Side-chain swaps in an antibody Fv against a PTS EIIB domain

Target, the PTS EIIB type-3 domain-containing protein: MKKALIMCAAGMSSSLMASKTTKYLNEKGYDIEVEATIAATASNLIKEAKYDLYMISPQAKMYYDKLKVLADGADRPLVMIPPQAYAPIPLGIGKLAKIVVDNIK

Starting Fv, with heavy (HC) and light (LC) chains each numbered sequentially: VH: QITLKESGPTLVKPTQTLTLTCTFSGFSFSTDYVAISWIRQPPGKALEWLASIYNDDTKLNNPSLKSRLTVTKDTSKNQVVLTMTNMDPVDTATYYCARFTVHMKDPNFTEIWGQGTLVTVSS VL: DIQMTQSPSSLSTSVGDRVTITCRASQDIFYELAWYQQKPGKAPKLLIYAVDVLQSGVASRFSGSGSGTDFTFTISSLQPEDVATYFCQQGYTEVWTFGQGTKLEIK

Folding the sequences together gives this model.
Amino acid sequence: MKKALIMCAAGMSSSLMASKTTKYLNEKGYDIEVEATIAATASNLIKEAKYDLYMISPQAKMYYDKLKVLADGADRPLVMIPPQAYAPIPLGIGKLAKIVVDNIK
Amino acid sequence: QITLKESGPTLVKPTQTLTLTCTFSGFSFSTDYVAISWIRQPPGKALEWLASIYNDDTKLNNPSLKSRLTVTKDTSKNQVVLTMTNMDPVDTATYYCARFTVHMKDPNFTEIWGQGTLVTVSS
Amino acid sequence: DIQMTQSPSSLSTSVGDRVTITCRASQDIFYELAWYQQKPGKAPKLLIYAVDVLQSGVASRFSGSGSGTDFTFTISSLQPEDVATYFCQQGYTEVWTFGQGTKLEIK
Repeated sequence: MKKALIMCAAGMSSSLMASKTTKYLNEKGYDIEVEATIAATASNLIKEAKYDLYMISPQAKMYYDKLKVLADGADRPLVMIPPQAYAPIPLGIGKLAKIVVDNIK
Repeated sequence: QITLKESGPTLVKPTQTLTLTCTFSGFSFSTDYVAISWIRQPPGKALEWLASIYNDDTKLNNPSLKSRLTVTKDTSKNQVVLTMTNMDPVDTATYYCARFTVHMKDPNFTEIWGQGTLVTVSS
Repeated sequence: DIQMTQSPSSLSTSVGDRVTITCRASQDIFYELAWYQQKPGKAPKLLIYAVDVLQSGVASRFSGSGSGTDFTFTISSLQPEDVATYFCQQGYTEVWTFGQGTKLEIK
């Protein structure tokens, strides 16, 4: 099982996005778990390489440069989630799931 | 059962420093991915977020209150402490501490609030 | 900071009536909106998060809708125990901001 992490500003919709995207991926046959945390506390999770993919929500974009350096240092992919993939509706979930599959290694 | 309770003085004079303690039970900073936040509500007015402290000791303060706020934790006592300097009558409010989950493996978003404590700032 | 503007500021209506409260954000907050209920002398209680997801244990007569900047909270059939003040909150930024509230009373 591989794990991806959403790093957000407030955590409200990201936990919902994480749960729905995990369900969608599992229904499509991928053994992937998506979790969420806030970007402000994510540095150690990246340094310890606890996840196979890191993703930054649109509203947390100010953290990208700092967290990208850490992810590169841990040899793990880190991507921005585009706004269209960050909606807790079927279209958004499908787009986020595609981003996960395309980037998780 | 998770509970939080605010404690501290109910009357403070202008310019004094307010110190409030949030004592909690039913969870631990060492094993749970949580934040304790301080939120206040002036009488008849909107809630205002003040500060948050996370299990990894990351601290966020409301920028409008900048250096007036200090938040610390004592994991061994299950306590979080808010210190607010240079109190003014406009800071009269009910002060709440609340727990928020910050790393979710459960699909449910949860928050649990203390009952609040009224702090009056007057001469 | 993101300003949250609620309307109306107070509302008086009858048991069984449909109640509608609106909240407008000063900028796009996507789906990062919550609704709270607060009774006198009590802490706020989260009812709805992410616009339309009911918190566990919350009655189905409560609902939310909207996206972007315009959001609506609805009580389908007002009950006596629903007398309270209701707040919206944005969670889009790290600086949480709240509406000033709508005081709901029964005639």

All structures and outcomes described here are computational predictions, not measurements.

Variant 1. The predicted interaction between the target and the HC K105A + LC E32H variant suffers greatly. In the starting design, HC Lys105 forms a salt bridge with target Glu35, and LC Glu32 hydrogen-bonds to target Ser13 and Gln59. The variant cannot be placed reliably on the target. Losing these polar anchors is the likely cause, though their shares cannot be separated.

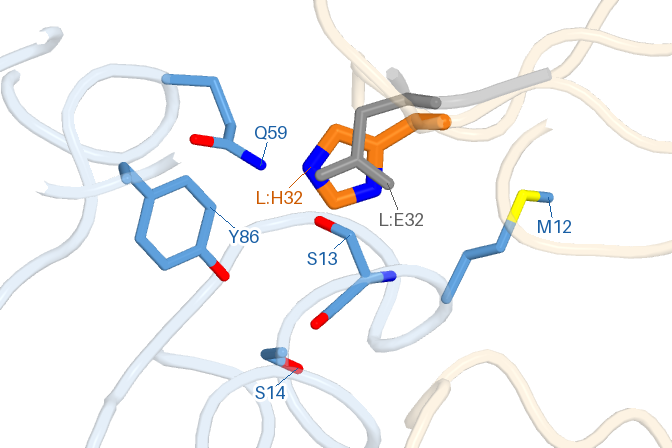
LC E32H, overlaid on the earlier pose, with the old side chain gray, the new one orange, and target residues including Ser13 and Gln59 blue. Throughout, dashed lines are the polar contacts of just the one model drawn; the text counts only contacts that most of the models share.

Variant 2. HC L60R + HC M104F brings a large gain in predicted affinity. HC Leu60 rests against target Ala40, whereas arginine hydrogen-bonds to target Tyr63. HC Phe104 keeps methionine's contact with target Ser15 and backbone hydrogen bond to target Ala36, and adds packing against target Gly11 and Ala36, small residues that leave room for a ring. HC Val102 also gains a backbone bond to target Ile38. Either swap may be responsible, and both are carried forward.

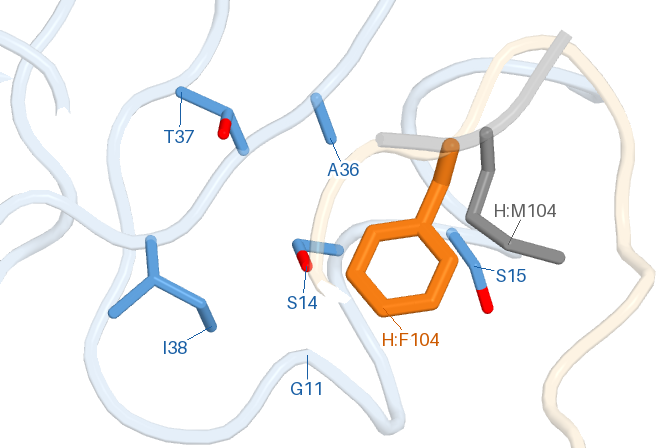
HC M104F beside target Gly11, Ser15 and Ala36.

Variant 3. Given HC K105N, the best design so far will likely bind far worse. HC Lys105 here forms a salt bridge with target Glu33 and lies against target Glu35. Asparagine is shorter and uncharged, probably a poor match for this acidic pair, and no dependable pose emerges.

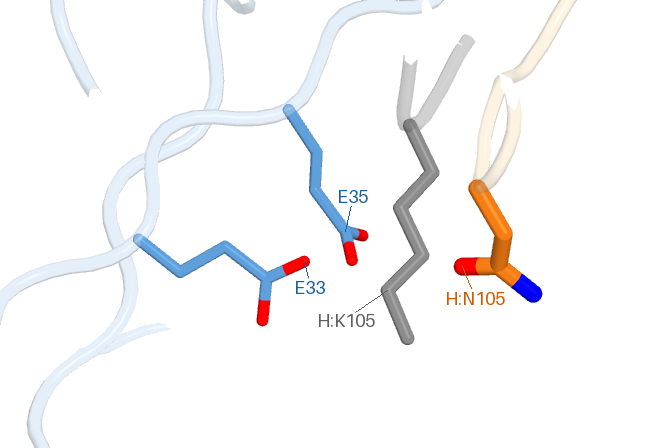
HC K105N beside target Glu33 and Glu35.

Variant 4. With HC K105D, the modelled interaction suffers severely, and the binder's placement is again uncertain. Aspartate would put a negative charge near target Glu33 and Glu35. Since neutral asparagine also fails, losing the lysine seems explanation enough, even without repulsion.

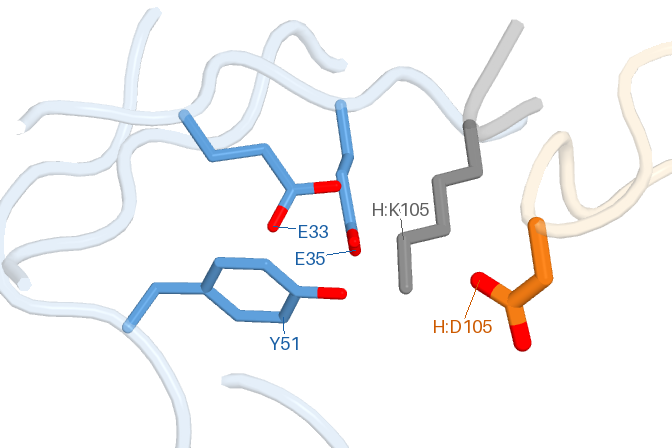
HC K105D beside target Glu33, Glu35 and Tyr51.

Variant 5. HC F104H + LC Y31I shows a loss in computed affinity. HC His104 retains the backbone bond and the contact with target Ser15, but gives up packing against target Gly11 and Ala36. LC Tyr31 spans target Ala87, Pro88 and Ile89, while isoleucine meets target Ser13 and Pro88. Reduced coverage at either site could account for the loss.

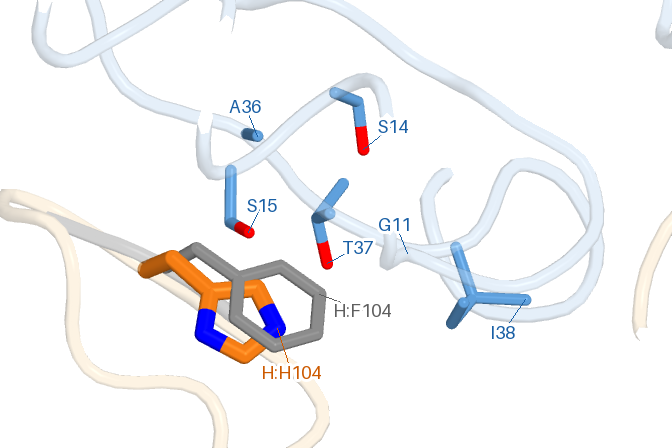
HC F104H beside target Gly11, Ser15 and Ala36.

Variant 6. If the binder is given HC F104H + LC Y92L, it is expected to bind worse. HC His104 now holds only target Ala36, while LC Leu92 touches target Gln59 as tyrosine does. The contacts point toward the smaller, more polar histidine, without ruling out the leucine.

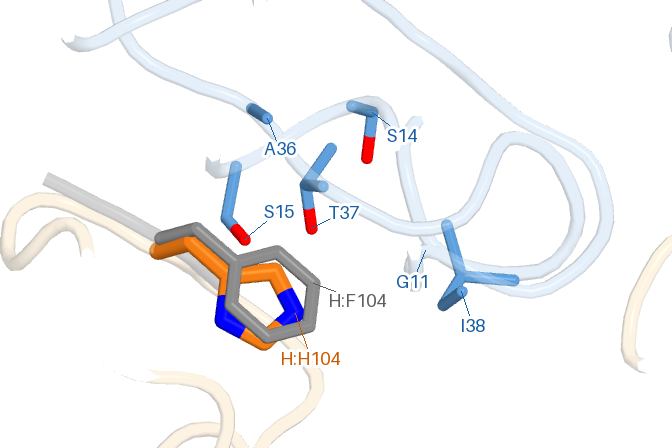
HC F104H with target Ser14, Ser15, Ala36 and their neighbours.

Variant 7. The predicted interaction with the HC F104H + LC L33I variant suffers. LC residue 33 only grazes target Met12 in either form. HC His104 shifts its packing to target Thr37, and HC Val102 loses its backbone bonds to target Thr37 and Ile38. Histidine is common to three weaker variants, which makes it the likely cause, though none isolates it.

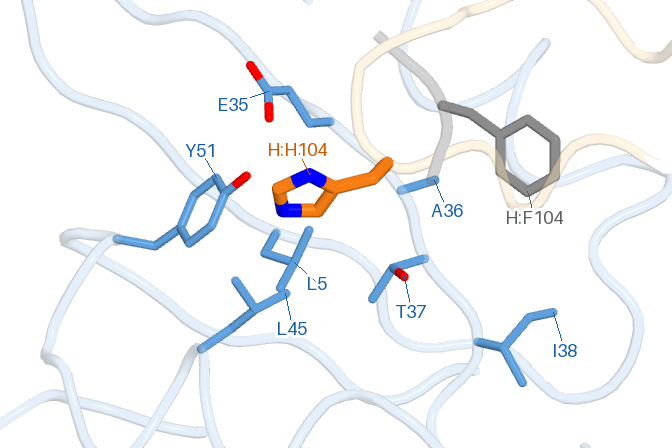
HC F104H beside target Ala36, Thr37 and Ile38.

Variant 8. LC Y31V gives a loss in predicted affinity. Tyrosine lies along the target loop from Ala87 to Ile89, whereas valine merely brushes target Ser13. Aromatic rings stack well on proline, and a short, branched side chain probably cannot cover the same surface.

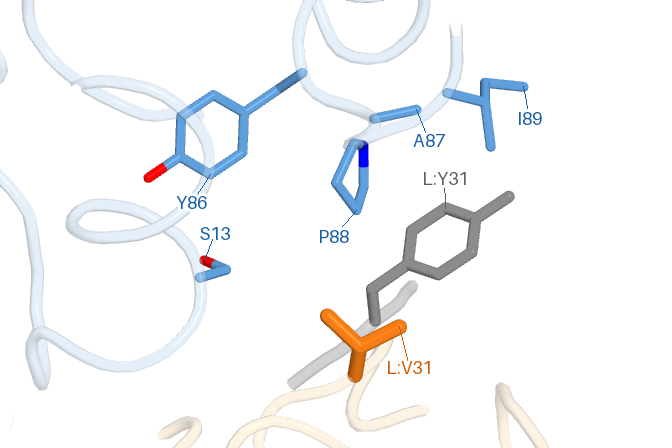
LC Y31V beside target Ser13, Ala87, Pro88 and Ile89.

Variant 9. With HC E111I, the binder is predicted to bind better. Neither glutamate nor isoleucine makes a lasting target contact from this CDR-H3 position, and HC Phe109 loses its packing against target Gly11, so the contacts do not explain the gain. The swap joins the best design so far.

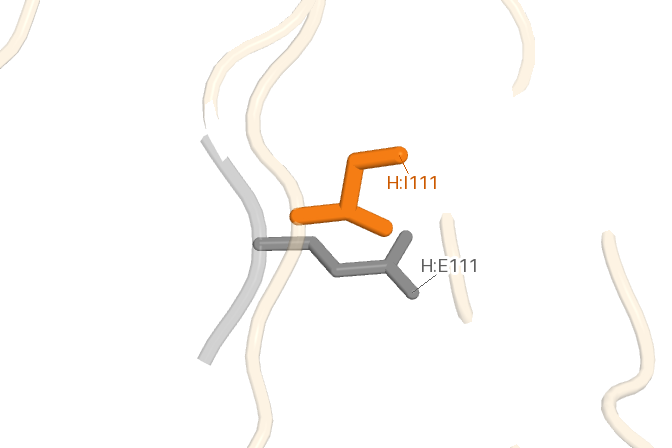
HC E111I, with no target residue near enough to draw.

Variant 10. The computed interaction between the target and the LC G91E variant suffers. Glycine only skims target Ala9, Ala10 and Met12, while glutamate presses against the latter two. Although contact increases, setting a charge against nonpolar residues may cost more than the packing returns.

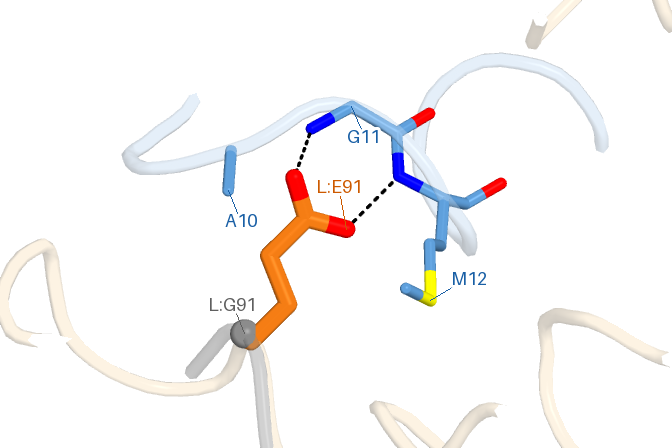
LC G91E beside target Ala10, Gly11 and Met12.

Variant 11. HC F104I produces a loss in modelled affinity. Isoleucine meets target Thr37 in place of target Gly11, Ser15 and Ala36, and the backbone bond to Ala36 disappears. Neighbouring HC His103 also loses hydrogen bonds to target Glu35 and Thr37. This single swap suggests that the site calls for phenylalanine's shape as well as its hydrophobicity.

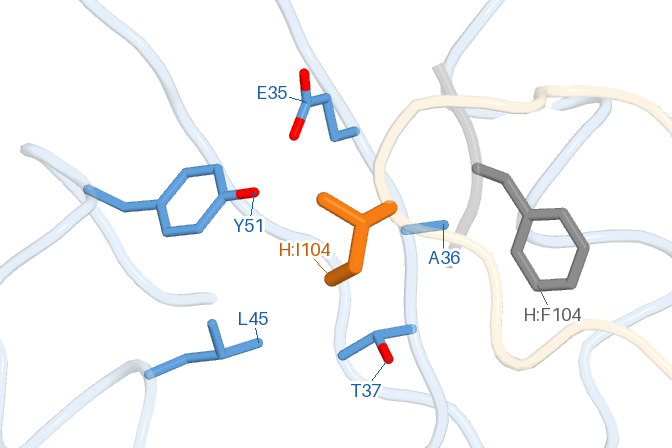
HC F104I near target Glu35, Ala36 and Thr37, with the old binder overlaid on the new pose.

Variant 12. Given HC P107Y + LC E94L, the binder is expected to bind worse. HC Tyr107 touches target Leu16 and Ser19, just as proline does. LC Leu94 trades glutamate's hydrogen bond and packing with target Tyr63 for contact with target Ala9. The lost bond may matter, as may the loss of proline's rigidity.

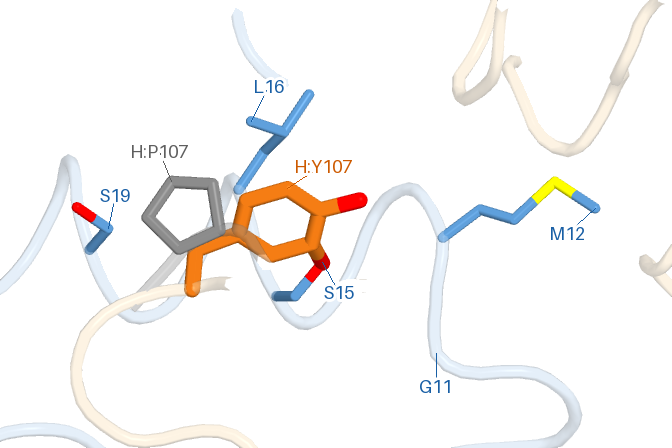
HC P107Y beside target Leu16 and Ser19.

Variant 13. The predicted interaction with the HC D106S + LC F30G variant benefits. HC Asp106 lightly touches target Ser15, and serine adds only a glancing contact with target Ser19. LC Gly30 gives up phenylalanine's packing against target Pro83, while nearby LC Glu32 gains a hydrogen bond to target Gln59. Glycine may let that loop settle, but neither swap can be credited separately. Both are carried forward.

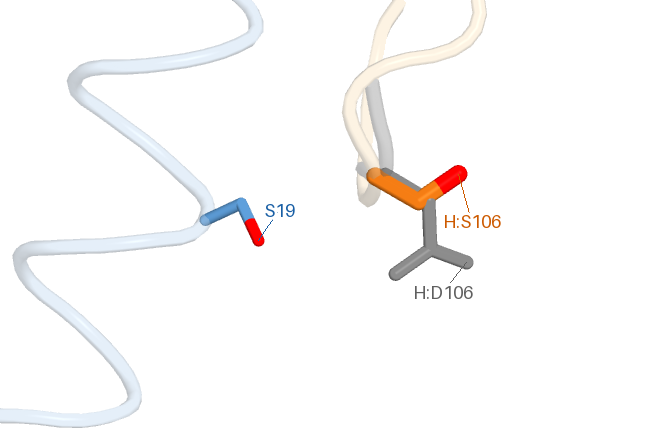
HC D106S beside target Ser19.

Variant 14. HC H103R + HC F109W leaves predicted affinity about the same. HC His103 hydrogen-bonds to target Glu35, Thr37 and Tyr51. Arginine keeps the Tyr51 bond, forms a salt bridge with Glu35 and reaches target Leu45, but loses Thr37 and approaches the like-charged target Lys3. HC Trp109 keeps the contact with target Met12, adds target Gly11 and hydrogen-bonds to the backbone of target Ala10. Gains and costs may cancel, and neither swap is kept.

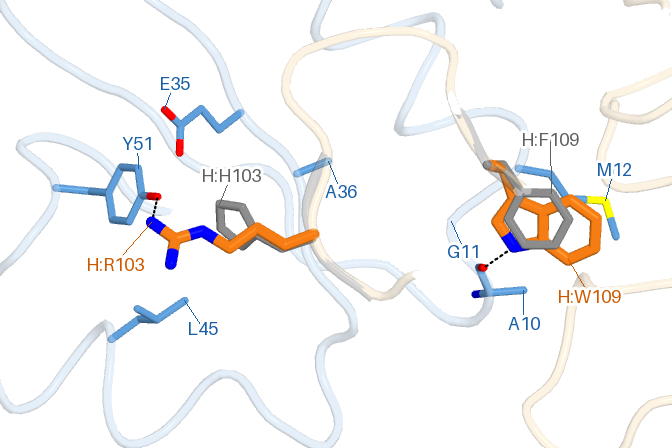
HC H103R + HC F109W among target Ala10, Met12, Glu35 and Tyr51.

Variant 15. If given HC K105Y + LC E32I, the binder is predicted to bind far worse. Tyrosine cannot form lysine's salt bridge with target Glu35, and isoleucine cannot supply glutamate's hydrogen bonds to target Ser13 and Gln59. No trustworthy complex emerges, as with every other replacement of HC Lys105.

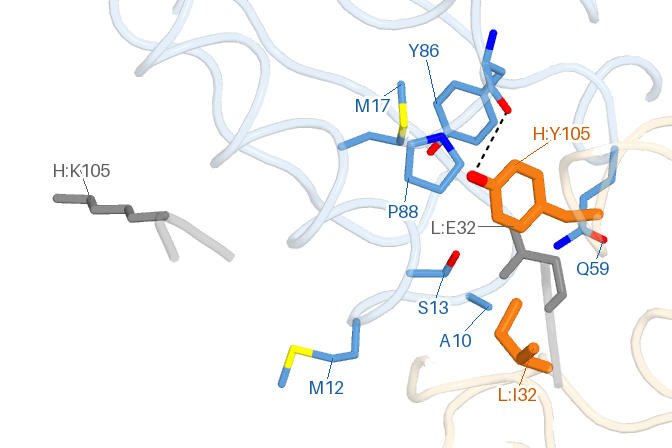
HC K105Y + LC E32I, with target residues including Ser13 and Gln59.

The best design overall is variant 13, which carries HC L60R + HC M104F + HC D106S + HC E111I + LC F30G and is predicted to bind far better than the start.

Its sequence: VH: QITLKESGPTLVKPTQTLTLTCTFSGFSFSTDYVAISWIRQPPGKALEWLASIYNDDTKRNNPSLKSRLTVTKDTSKNQVVLTMTNMDPVDTATYYCARFTVHFKSPNFTIIWGQGTLVTVSS VL: DIQMTQSPSSLSTSVGDRVTITCRASQDIGYELAWYQQKPGKAPKLLIYAVDVLQSGVASRFSGSGSGTDFTFTISSLQPEDVATYFCQQGYTEVWTFGQGTKLEIK

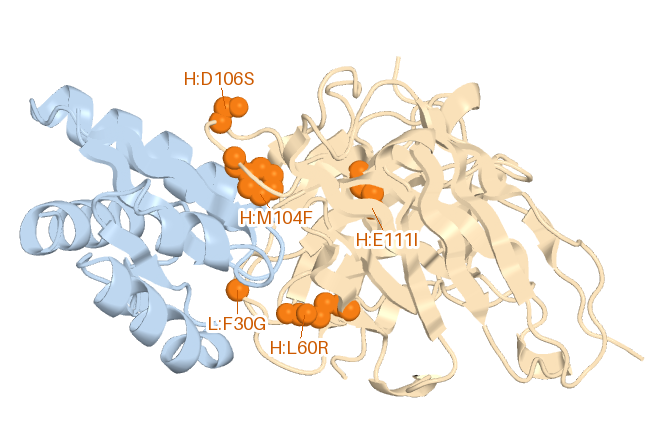
The final complex, with the target pale blue, the binder pale orange, and side chains that differ from the start as orange spheres.

Against this target, the predictions favor a CDR-H3 that pairs with the target strand from Glu35 to Ile38 through the backbones of HC Val102 and Phe104. They favor a long, positive side chain at HC 105 for the acidic patch, a nonpolar aromatic ring at HC 104, and a hydrogen-bonding side chain at HC 103. On the light chain, they favor tyrosine at LC 31 over target Pro88.

The best design also offers polar partners to target Ser13 and Gln59 (LC Glu32) and Tyr63 (HC Arg60 and LC Glu94), though no variant tests these alone. It surrounds target Met12 and Leu16 with largely nonpolar residues, including HC Phe109 and LC Tyr49 and Val53. The predictions disfavor isoleucine and probably histidine at HC 104, a short branched residue at LC 31, glutamate in place of LC Gly91 and, above all, the loss of HC Lys105.